The target is a bacterial THUMP domain-containing protein.

Target sequence: MLQWNAIVCVHEHGWRTAFEKLGDYGILTKTSFLNVLFMKAEDMQMLLNRLRKDMEDDPASWSFLSRLIPVTNTFTFQSPEEFEKRAKEVVLNWVPKMAGCSFHVRMRRRGFKGKLSSQDEEGFLDGFLLEALEKTGKPGHISFDDPDAIIAVETVGSWAGLSLWNREDLHRYPFIRLD

Starting minibinder: MSDEELNRARKAFRRKKRREWVRDNAGKFTLPSLLKFLRAPYRTIVENGEPDDYTDADHEELLEFARSVFQ

Computed backbone of the complex, before any changes:
Amino acid sequence: MLQWNAIVCVHEHGWRTAFEKLGDYGILTKTSFLNVLFMKAEDMQMLLNRLRKDMEDDPASWSFLSRLIPVTNTFTFQSPEEFEKRAKEVVLNWVPKMAGCSFHVRMRRRGFKGKLSSQDEEGFLDGFLLEALEKTGKPGHISFDDPDAIIAVETVGSWAGLSLWNREDLHRYPFIRLD
Amino acid sequence: MSDEELNRARKAFRRKKRREWVRDNAGKFTLPSLLKFLRAPYRTIVENGEPDDYTDADHEELLEFARSVFQ
């Protein structure tokens, strides 16, 4: 019974350092993808604030870390169709928060090569959100440069994790780094 | 906006962001170590299909950009 609420990506050879330096922040679990770890933090806001301060205080000691991406919703899937069904249910809950916003979906896919396409799924979710927002009478629009919001999608094998980020949070926590 | 136009804009933005990352982070590396670092993620991305439209030519262009930053 795997529990996780963040993806940790490290630079080459950084996974041991991640266990050493992030082990006090939460529980790390290896994945089948060498530079990608699952993380479970009991208090995500506390983790984000502590990490920001520690990285500001000693940036060089954190050079192993490529990104840390919190997720608020996780699910498993066995097909692109199942992924799409479950992902729609998650992002639909965010539509009220996205009224009139510029946004885009950013997906990093790991696994399902040849069966799941990050570009196709980004387009699918972007289109779903555009339609849902239009139906509310407060349409949004797609923007890649400086959007009001980014929907982050991280897959690791048959696991998916999703989160919604606004401009202010991404500026405050640059290590989330969705680009 | 058409699907083709949207996909083209997405690709252009990602190319821009990859080049910005290299420029902003090159100081953390020597050129050989940066090239090695960029090659490892490329193999993982290509093998796993992320992004699906990132080609060998796109990757070689990024490596050449990285070399130019050290000039």
């Amino acid at each position: 019974m795997l529990q996780w609420n963040a993806i940790v990506c490290v630079h080459e050879h950084g996974w041991r350092t991640a266990f050493e330096k992030l082990g006090d922040y939460g529980i790390l679990t290896k994945t089948s993808f060498l530079n990608v770890l699952f993380m479970k933090a009991e208090d995500m806001q506390m983790l984000l604030n502590r990490l920001r301060k520690d990285m500001e205080d000693d940036p060089a000691s954190w050079s192993f870390l490529s990104r840390l991406i919190p997720v608020t919703n996780t699910f498993t899937f066995q097909s692109p169709e199942e992924f799409e069904k479950r992902a729609k249910e998650v992002v639909l809950n965010w539509v009220p928060k996205m009224a009139g916003c510029s946004f885009h979906v950013r997906m990093r896919r790991r696994g399902f090569k040849g069966k799941l396409s990050s570009q196709d799924e980004e387009g699918f979710l972007d289109g779903f959100l555009l339609e849902a927002l239009e139906k509310t009478g407060k349409p949004g629009h797609i923007s890649f440069d400086d959007p009001d919001a980014i929907i982050a999608v991280e897959t690791v094998g048959s696991w998916a994790g999703l989160s919604l980020w606004n401009r202010e949070d991404l500026h405050r926590y640059p290590f989330i780094r969705l680009d | 906006m058409s699907d083709e136009e949207l996909n083209r804009a997405r690709k252009a933005f990602r190319r821009k962001k990859r080049r910005e990352w290299v420029r902003d982070n090159a100081g953390k590396f020597t050129l050989p170590s940066l090239l090695k670092f960029l090659r490892a993620p490329y193999r993982t991305i290509v093998e796993n299909g992320e992004p699906d439209d990132y080609t060998d030519a796109d990757h070689e262009e990024l490596l050449e950009f990285a070399r130019s930053v050290f000039q």

All structures and binding changes described here are computational predictions, not laboratory measurements.

## Variant 1: positions 16 and 50

Binder Lys16, in helix 1, changes to Tyr, and loop residue Glu50 to Gln. The lysine forms a salt bridge with target Asp145, and the glutamate lies against target Arg108 and Arg109, pairing with Arg108. The variant ranks far lower than the parent sequence, here the starting design, and has no reliable pose. Both substitutions remove a complementary charge, a plausible cost that cannot be apportioned between them.

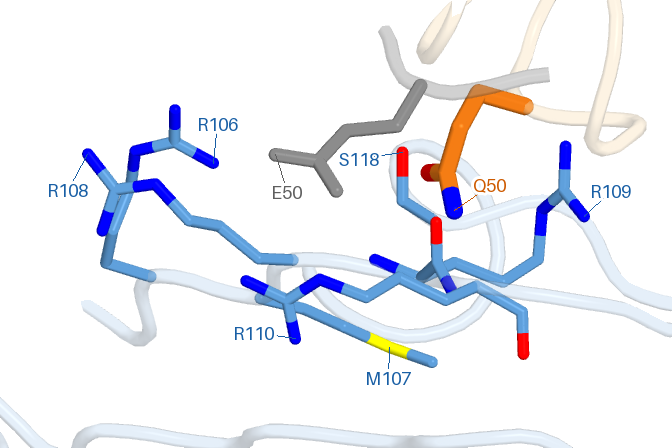
Glu50 to Gln, overlaid on the parent pose near target Arg108 and Arg109, with the old side chain gray, the new one orange and target residues blue. The close-ups each come from a single predicted structure, whose polar contacts are dashed; a bond that most other predictions lack is treated as absent in the text.

## Variant 2: position 52

The binder's loop residue Asp52 changes to Leu. The aspartate pairs with target Arg109, rests against Ser117 and hydrogen-bonds to the Ser118 backbone. This substitution is computed to be unfavorable, and the binder's placement becomes uncertain. Leucine can form neither polar interaction, which probably explains the loss.

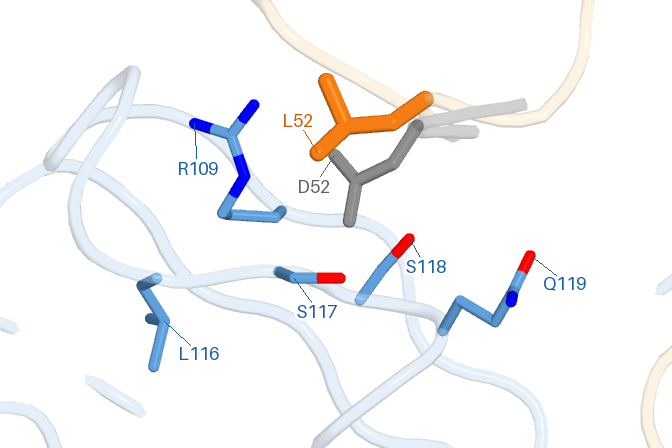
Asp52 to Leu, near target Arg109, Ser117 and Ser118.

## Variant 3: positions 40 and 52

Ala40 to Lys replaces a small helix 2 residue touching target Glu12, while Asp52 to Gln replaces the partner of target Arg109. The pair ranks lower, with no dependable pose. Glutamine can hydrogen-bond but is longer and uncharged, so it may be a poor substitute, although Lys40 could also contribute.

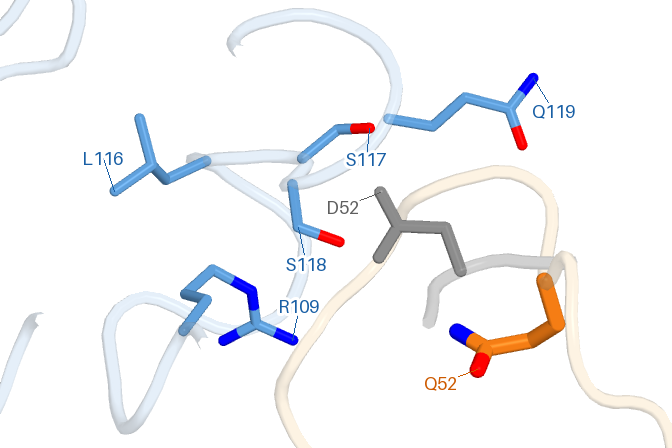
Asp52 to Gln, overlaid on the parent pose beside target Arg109 and Ser118.

## Variant 4: positions 50 and 52

Glu50 to Ser and Asp52 to Thr alter the loop residues that pair with target Arg108 and Arg109, respectively. The result is computed to be unfavorable, and the new contacts cannot be assigned confidently. Small hydroxyl groups probably cannot replace negative charge beside these arginines.

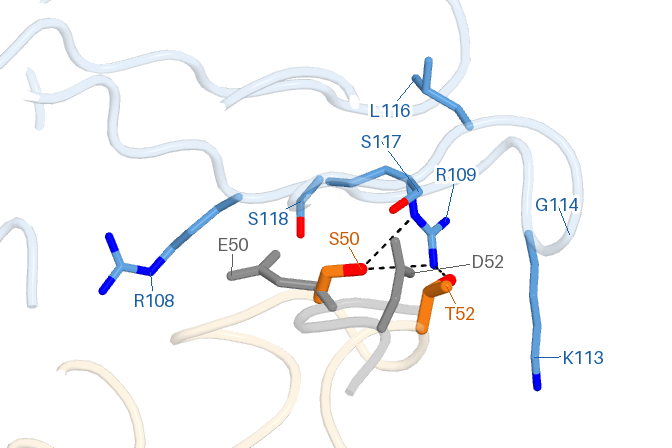
Glu50 to Ser and Asp52 to Thr, near target Arg108, Arg109 and Ser118.

## Variant 5: positions 7 and 50

Asn7, which touches target Gln119 from helix 1, changes to Asp, and Glu50, the partner of target Arg108, changes to Gln. This variant ranks lower and lacks a trustworthy pose. It shares the neutralized position 50 with variant 1, suggesting a common cause without clearing Asp7.

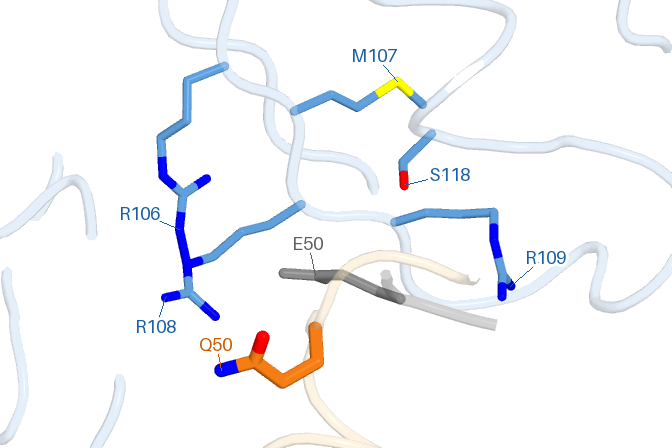
Glu50 to Gln, near target Arg108 and Arg109.

## Variant 6: positions 7 and 17

Asn7 to Pro and Lys17 to Arg both fall in helix 1, where the original residues contact target Gln119 and form a salt bridge with target Asp179, respectively. Together they are computed to be unfavorable, leaving the pose unresolved. Arginine preserves the charge, whereas proline lacks a backbone NH and can distort a helix, making it the likelier, though unproven, cause.

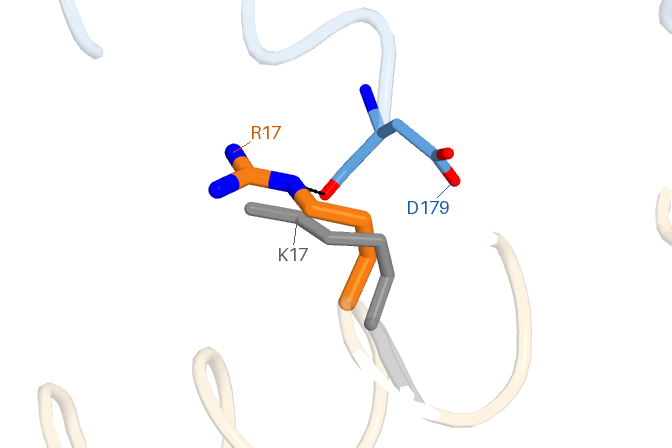
Lys17 to Arg, beside target Asp179.

## Variant 7: positions 37 and 50

Phe37 to Tyr adds a hydroxyl to the helix 2 ring that meets target His11. Glu50 to Lys reverses the charge facing target Arg108. The combination ranks lower, and no convincing pose emerges. Repulsion between Lys50 and the target's arginines is plausible, but the tyrosine's effect is not isolated.

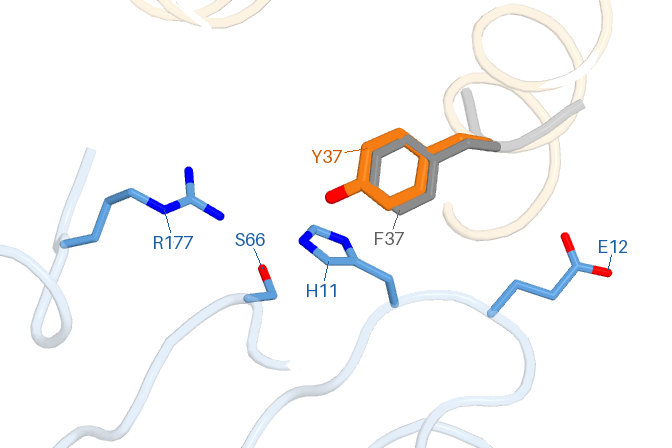
Phe37 to Tyr, overlaid on the parent pose near target His11 and Glu12.

## Variant 8: position 6

Leu6, in helix 1, changes to Lys. The leucine sits against target Ile142. This variant also ranks lower, with an uncertain placement. A flexible, charged side chain probably suits this hydrophobic neighbor less well.

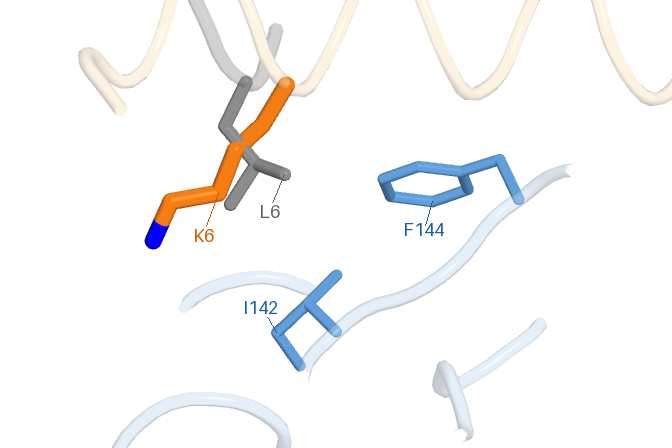
Leu6 to Lys, near target Ile142 and Phe144.

## Variant 9: positions 13 and 50

Phe13 to Glu replaces a helix 1 ring lying against target Phe144 and Asp145, and Glu50 to Gln changes the partner of target Arg108. The variant ranks far lower and yields no reliable pose. Losing aromatic packing while bringing an acid toward Asp145 could compound the loss of the loop's salt bridge.

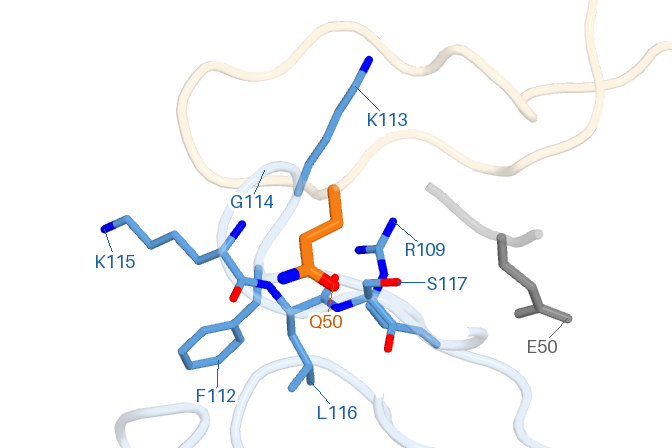
Glu50 to Gln, overlaid on the parent pose near target Arg109 and Lys113.

## Variant 10: position 6

Leu6, the helix 1 contact with target Ile142, changes to Tyr. This substitution ranks far higher and enters the parent sequence.

Tyr6 keeps the Ile142 contact, extends across target Gly123, Asp126 and Phe144, and hydrogen-bonds to Asp126 and the Glu122 backbone. The pose shifts: binder Arg10 gives up its salt bridge with target Asp126 for hydrogen bonds to Ser118 and Gln119, and binder Arg14 leaves the like-charged target Arg106. Tyrosine probably fits because its ring covers the hydrophobic patch while its hydroxyl reaches the polar rim, a combination neither leucine nor lysine offers.

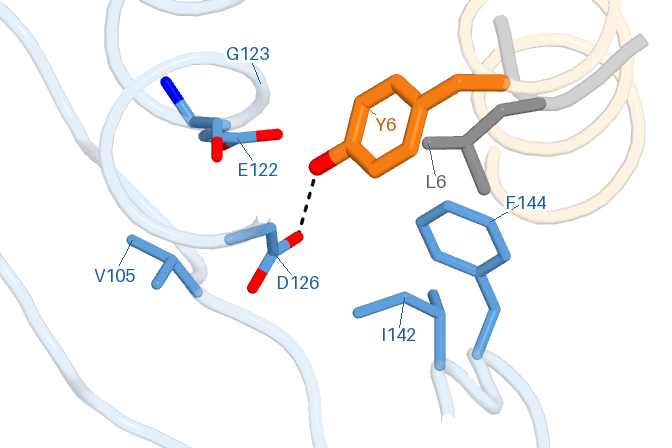
Leu6 to Tyr, among target Glu122, Gly123, Asp126, Ile142 and Phe144.

## Variant 11: positions 14 and 44

Arg14 to Met, in helix 1, accompanies Thr44 to Val, in helix 2. In the current parent, the arginine pairs with target Glu122 and the threonine hydrogen-bonds to target Asn35. The change is computed to be unfavorable and is not kept.

Neither new residue holds a steady target contact. Binder Glu47 gains salt bridges with target Arg67 and Arg177, but these apparently do not offset the lost polar interactions.

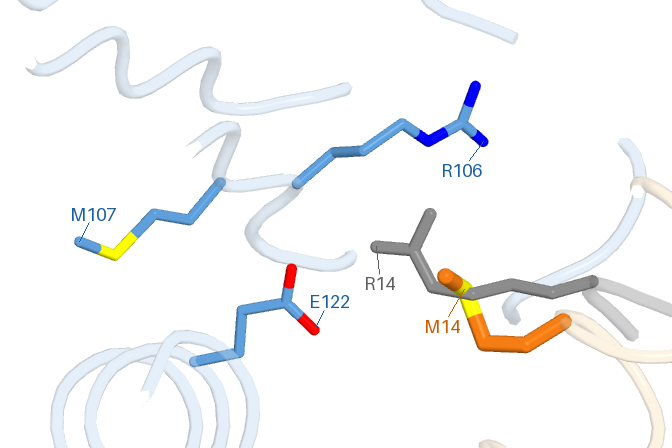
Arg14 to Met, near target Arg106 and Glu122.

## Variant 12: positions 7 and 51

Asn7 to Phe changes the helix 1 neighbor of target Gln119, and Pro51 to Asp changes a loop residue with no persistent target contact. The pair is computed to be favorable, and both substitutions join the parent sequence.

Phe7 lies across target Gln119 and Asp120, while Asp51 makes no steady contact. Binder Arg10 loses its hydrogen bonds to target Ser118 and Gln119, and both it and binder Arg14 approach target Arg106. The ring's broader coverage may outweigh these costs, though Asp51 could help through loop shape or charge.

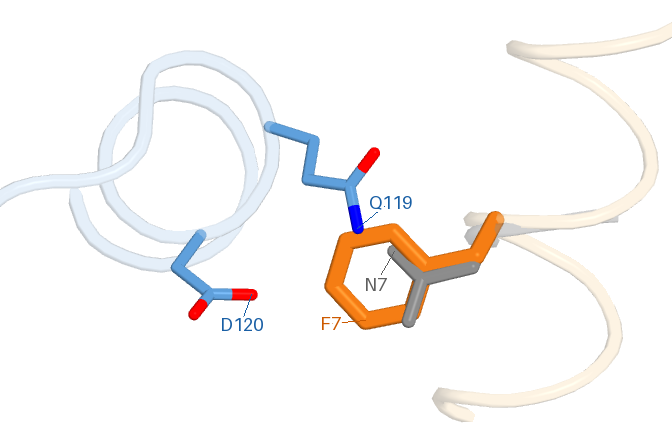
Asn7 to Phe, beside target Gln119 and Asp120.

## Variant 13: positions 3 and 41

Asp3 to Thr lies in helix 1 and Pro41 to Lys in helix 2. Neither original residue consistently touches the target. The variant ranks far higher and becomes the parent sequence.

Thr3 forms no stable contact, and Lys41 sits near the like charges of target Arg67 and Arg177, so their contacts do not explain the gain. Elsewhere, binder Asn48 gains contact with target Arg110, and Asp52 regains its hydrogen bond to the target Ser118 backbone. Removing proline may let helix 2 position the following loop better, but neither substitution is tested alone.

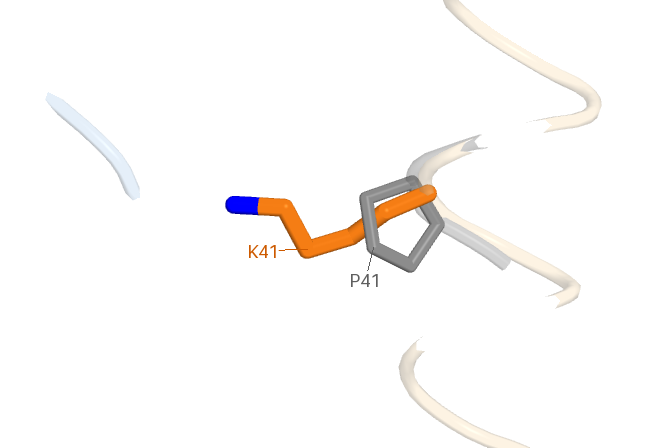
Pro41 to Lys, with no target residue close enough to be drawn.

## Variant 14: positions 9 and 10

Ala9 to Val and Arg10 to Tyr change adjacent helix 1 residues that both touch target Phe144. The arginine also contacts target Gln119, sits near Arg106 and pairs with Glu122. This variant ranks lower, so the parent stands.

Both new residues retain the Phe144 contact, but Tyr10 offers target Glu122 a hydrogen bond in place of a salt bridge. Binder Tyr6 also loses its bond to the Glu122 backbone, and Phe7 loses touch with target Asp120. Lost charge pairing or crowding from valine could be responsible.

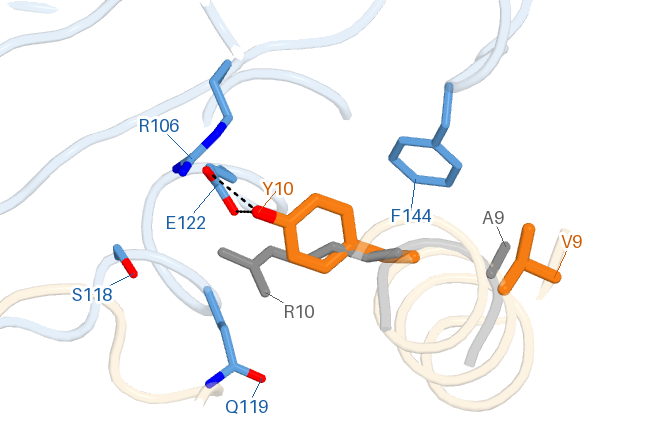
Arg10 to Tyr and Ala9 to Val, near target Glu122 and Phe144.

## Variant 15: position 46

Val46, a helix 2 residue that only grazes target Lys113, changes to Tyr. The variant ranks about level with the parent and is not adopted. Tyrosine likewise just brushes Lys113, and binder Asp52 loses contact with target Ser117. The position seems too peripheral for a larger ring to help.

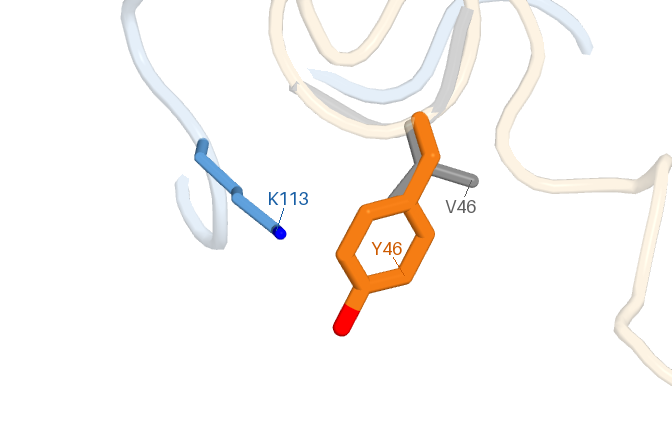
Val46 to Tyr, near target Lys113.

## The resulting design

The best design is variant 13, which carries Thr3, Tyr6, Phe7, Lys41 and Asp51. It ranks far higher than the starting design and has a confidently predicted interface.

Final sequence: MSTEEYFRARKAFRRKKRREWVRDNAGKFTLPSLLKFLRAKYRTIVENGEDDDYTDADHEELLEFARSVFQ

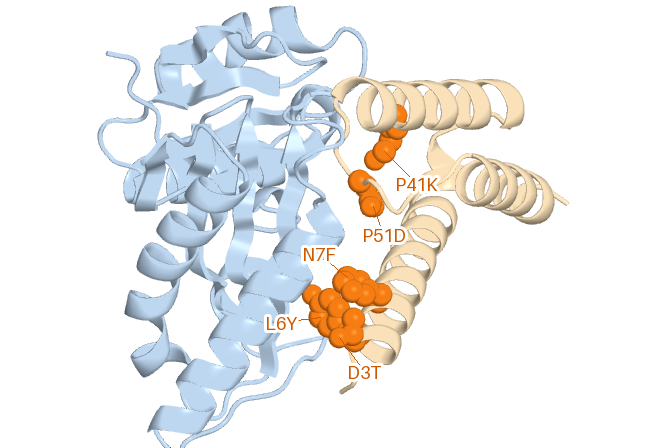
The final complex, with the target pale blue, the binder pale orange and side chains that differ from the start as orange spheres.

## What the predictions favor

On helix 1, the clearest preference is for Tyr6, combining a ring against target Ile142 and Phe144 with hydrogen bonds around Glu122 and Asp126. Evidence from paired substitutions also supports Phe7 over target Gln119, with Ala9 and Phe13 against target Phe144. Positive side chains at binder positions 10, 16 and 17 complement target Glu122, Asp145 and Asp179, and Arg14 ends up hydrogen-bonded to target His104.

On helix 2, the modelled interface uses Phe37 against target His11, Arg43 paired with target Glu12, and polar Thr44 and Asn48 bonded to target Asn35 and the Leu34 backbone. In the loop, the predictions favor acids: Asp52 pairs with target Arg109 and caps the Ser118 backbone, while Glu50, never changed alone, finally pairs with target Arg110.

The results argue against lysine at position 6 and leucine at 52 and, less directly, against neutralizing or reversing the charge at 50, an acid at 13, and proline at helical positions 7 and 41. Extra bulk at position 46 brings no predicted benefit.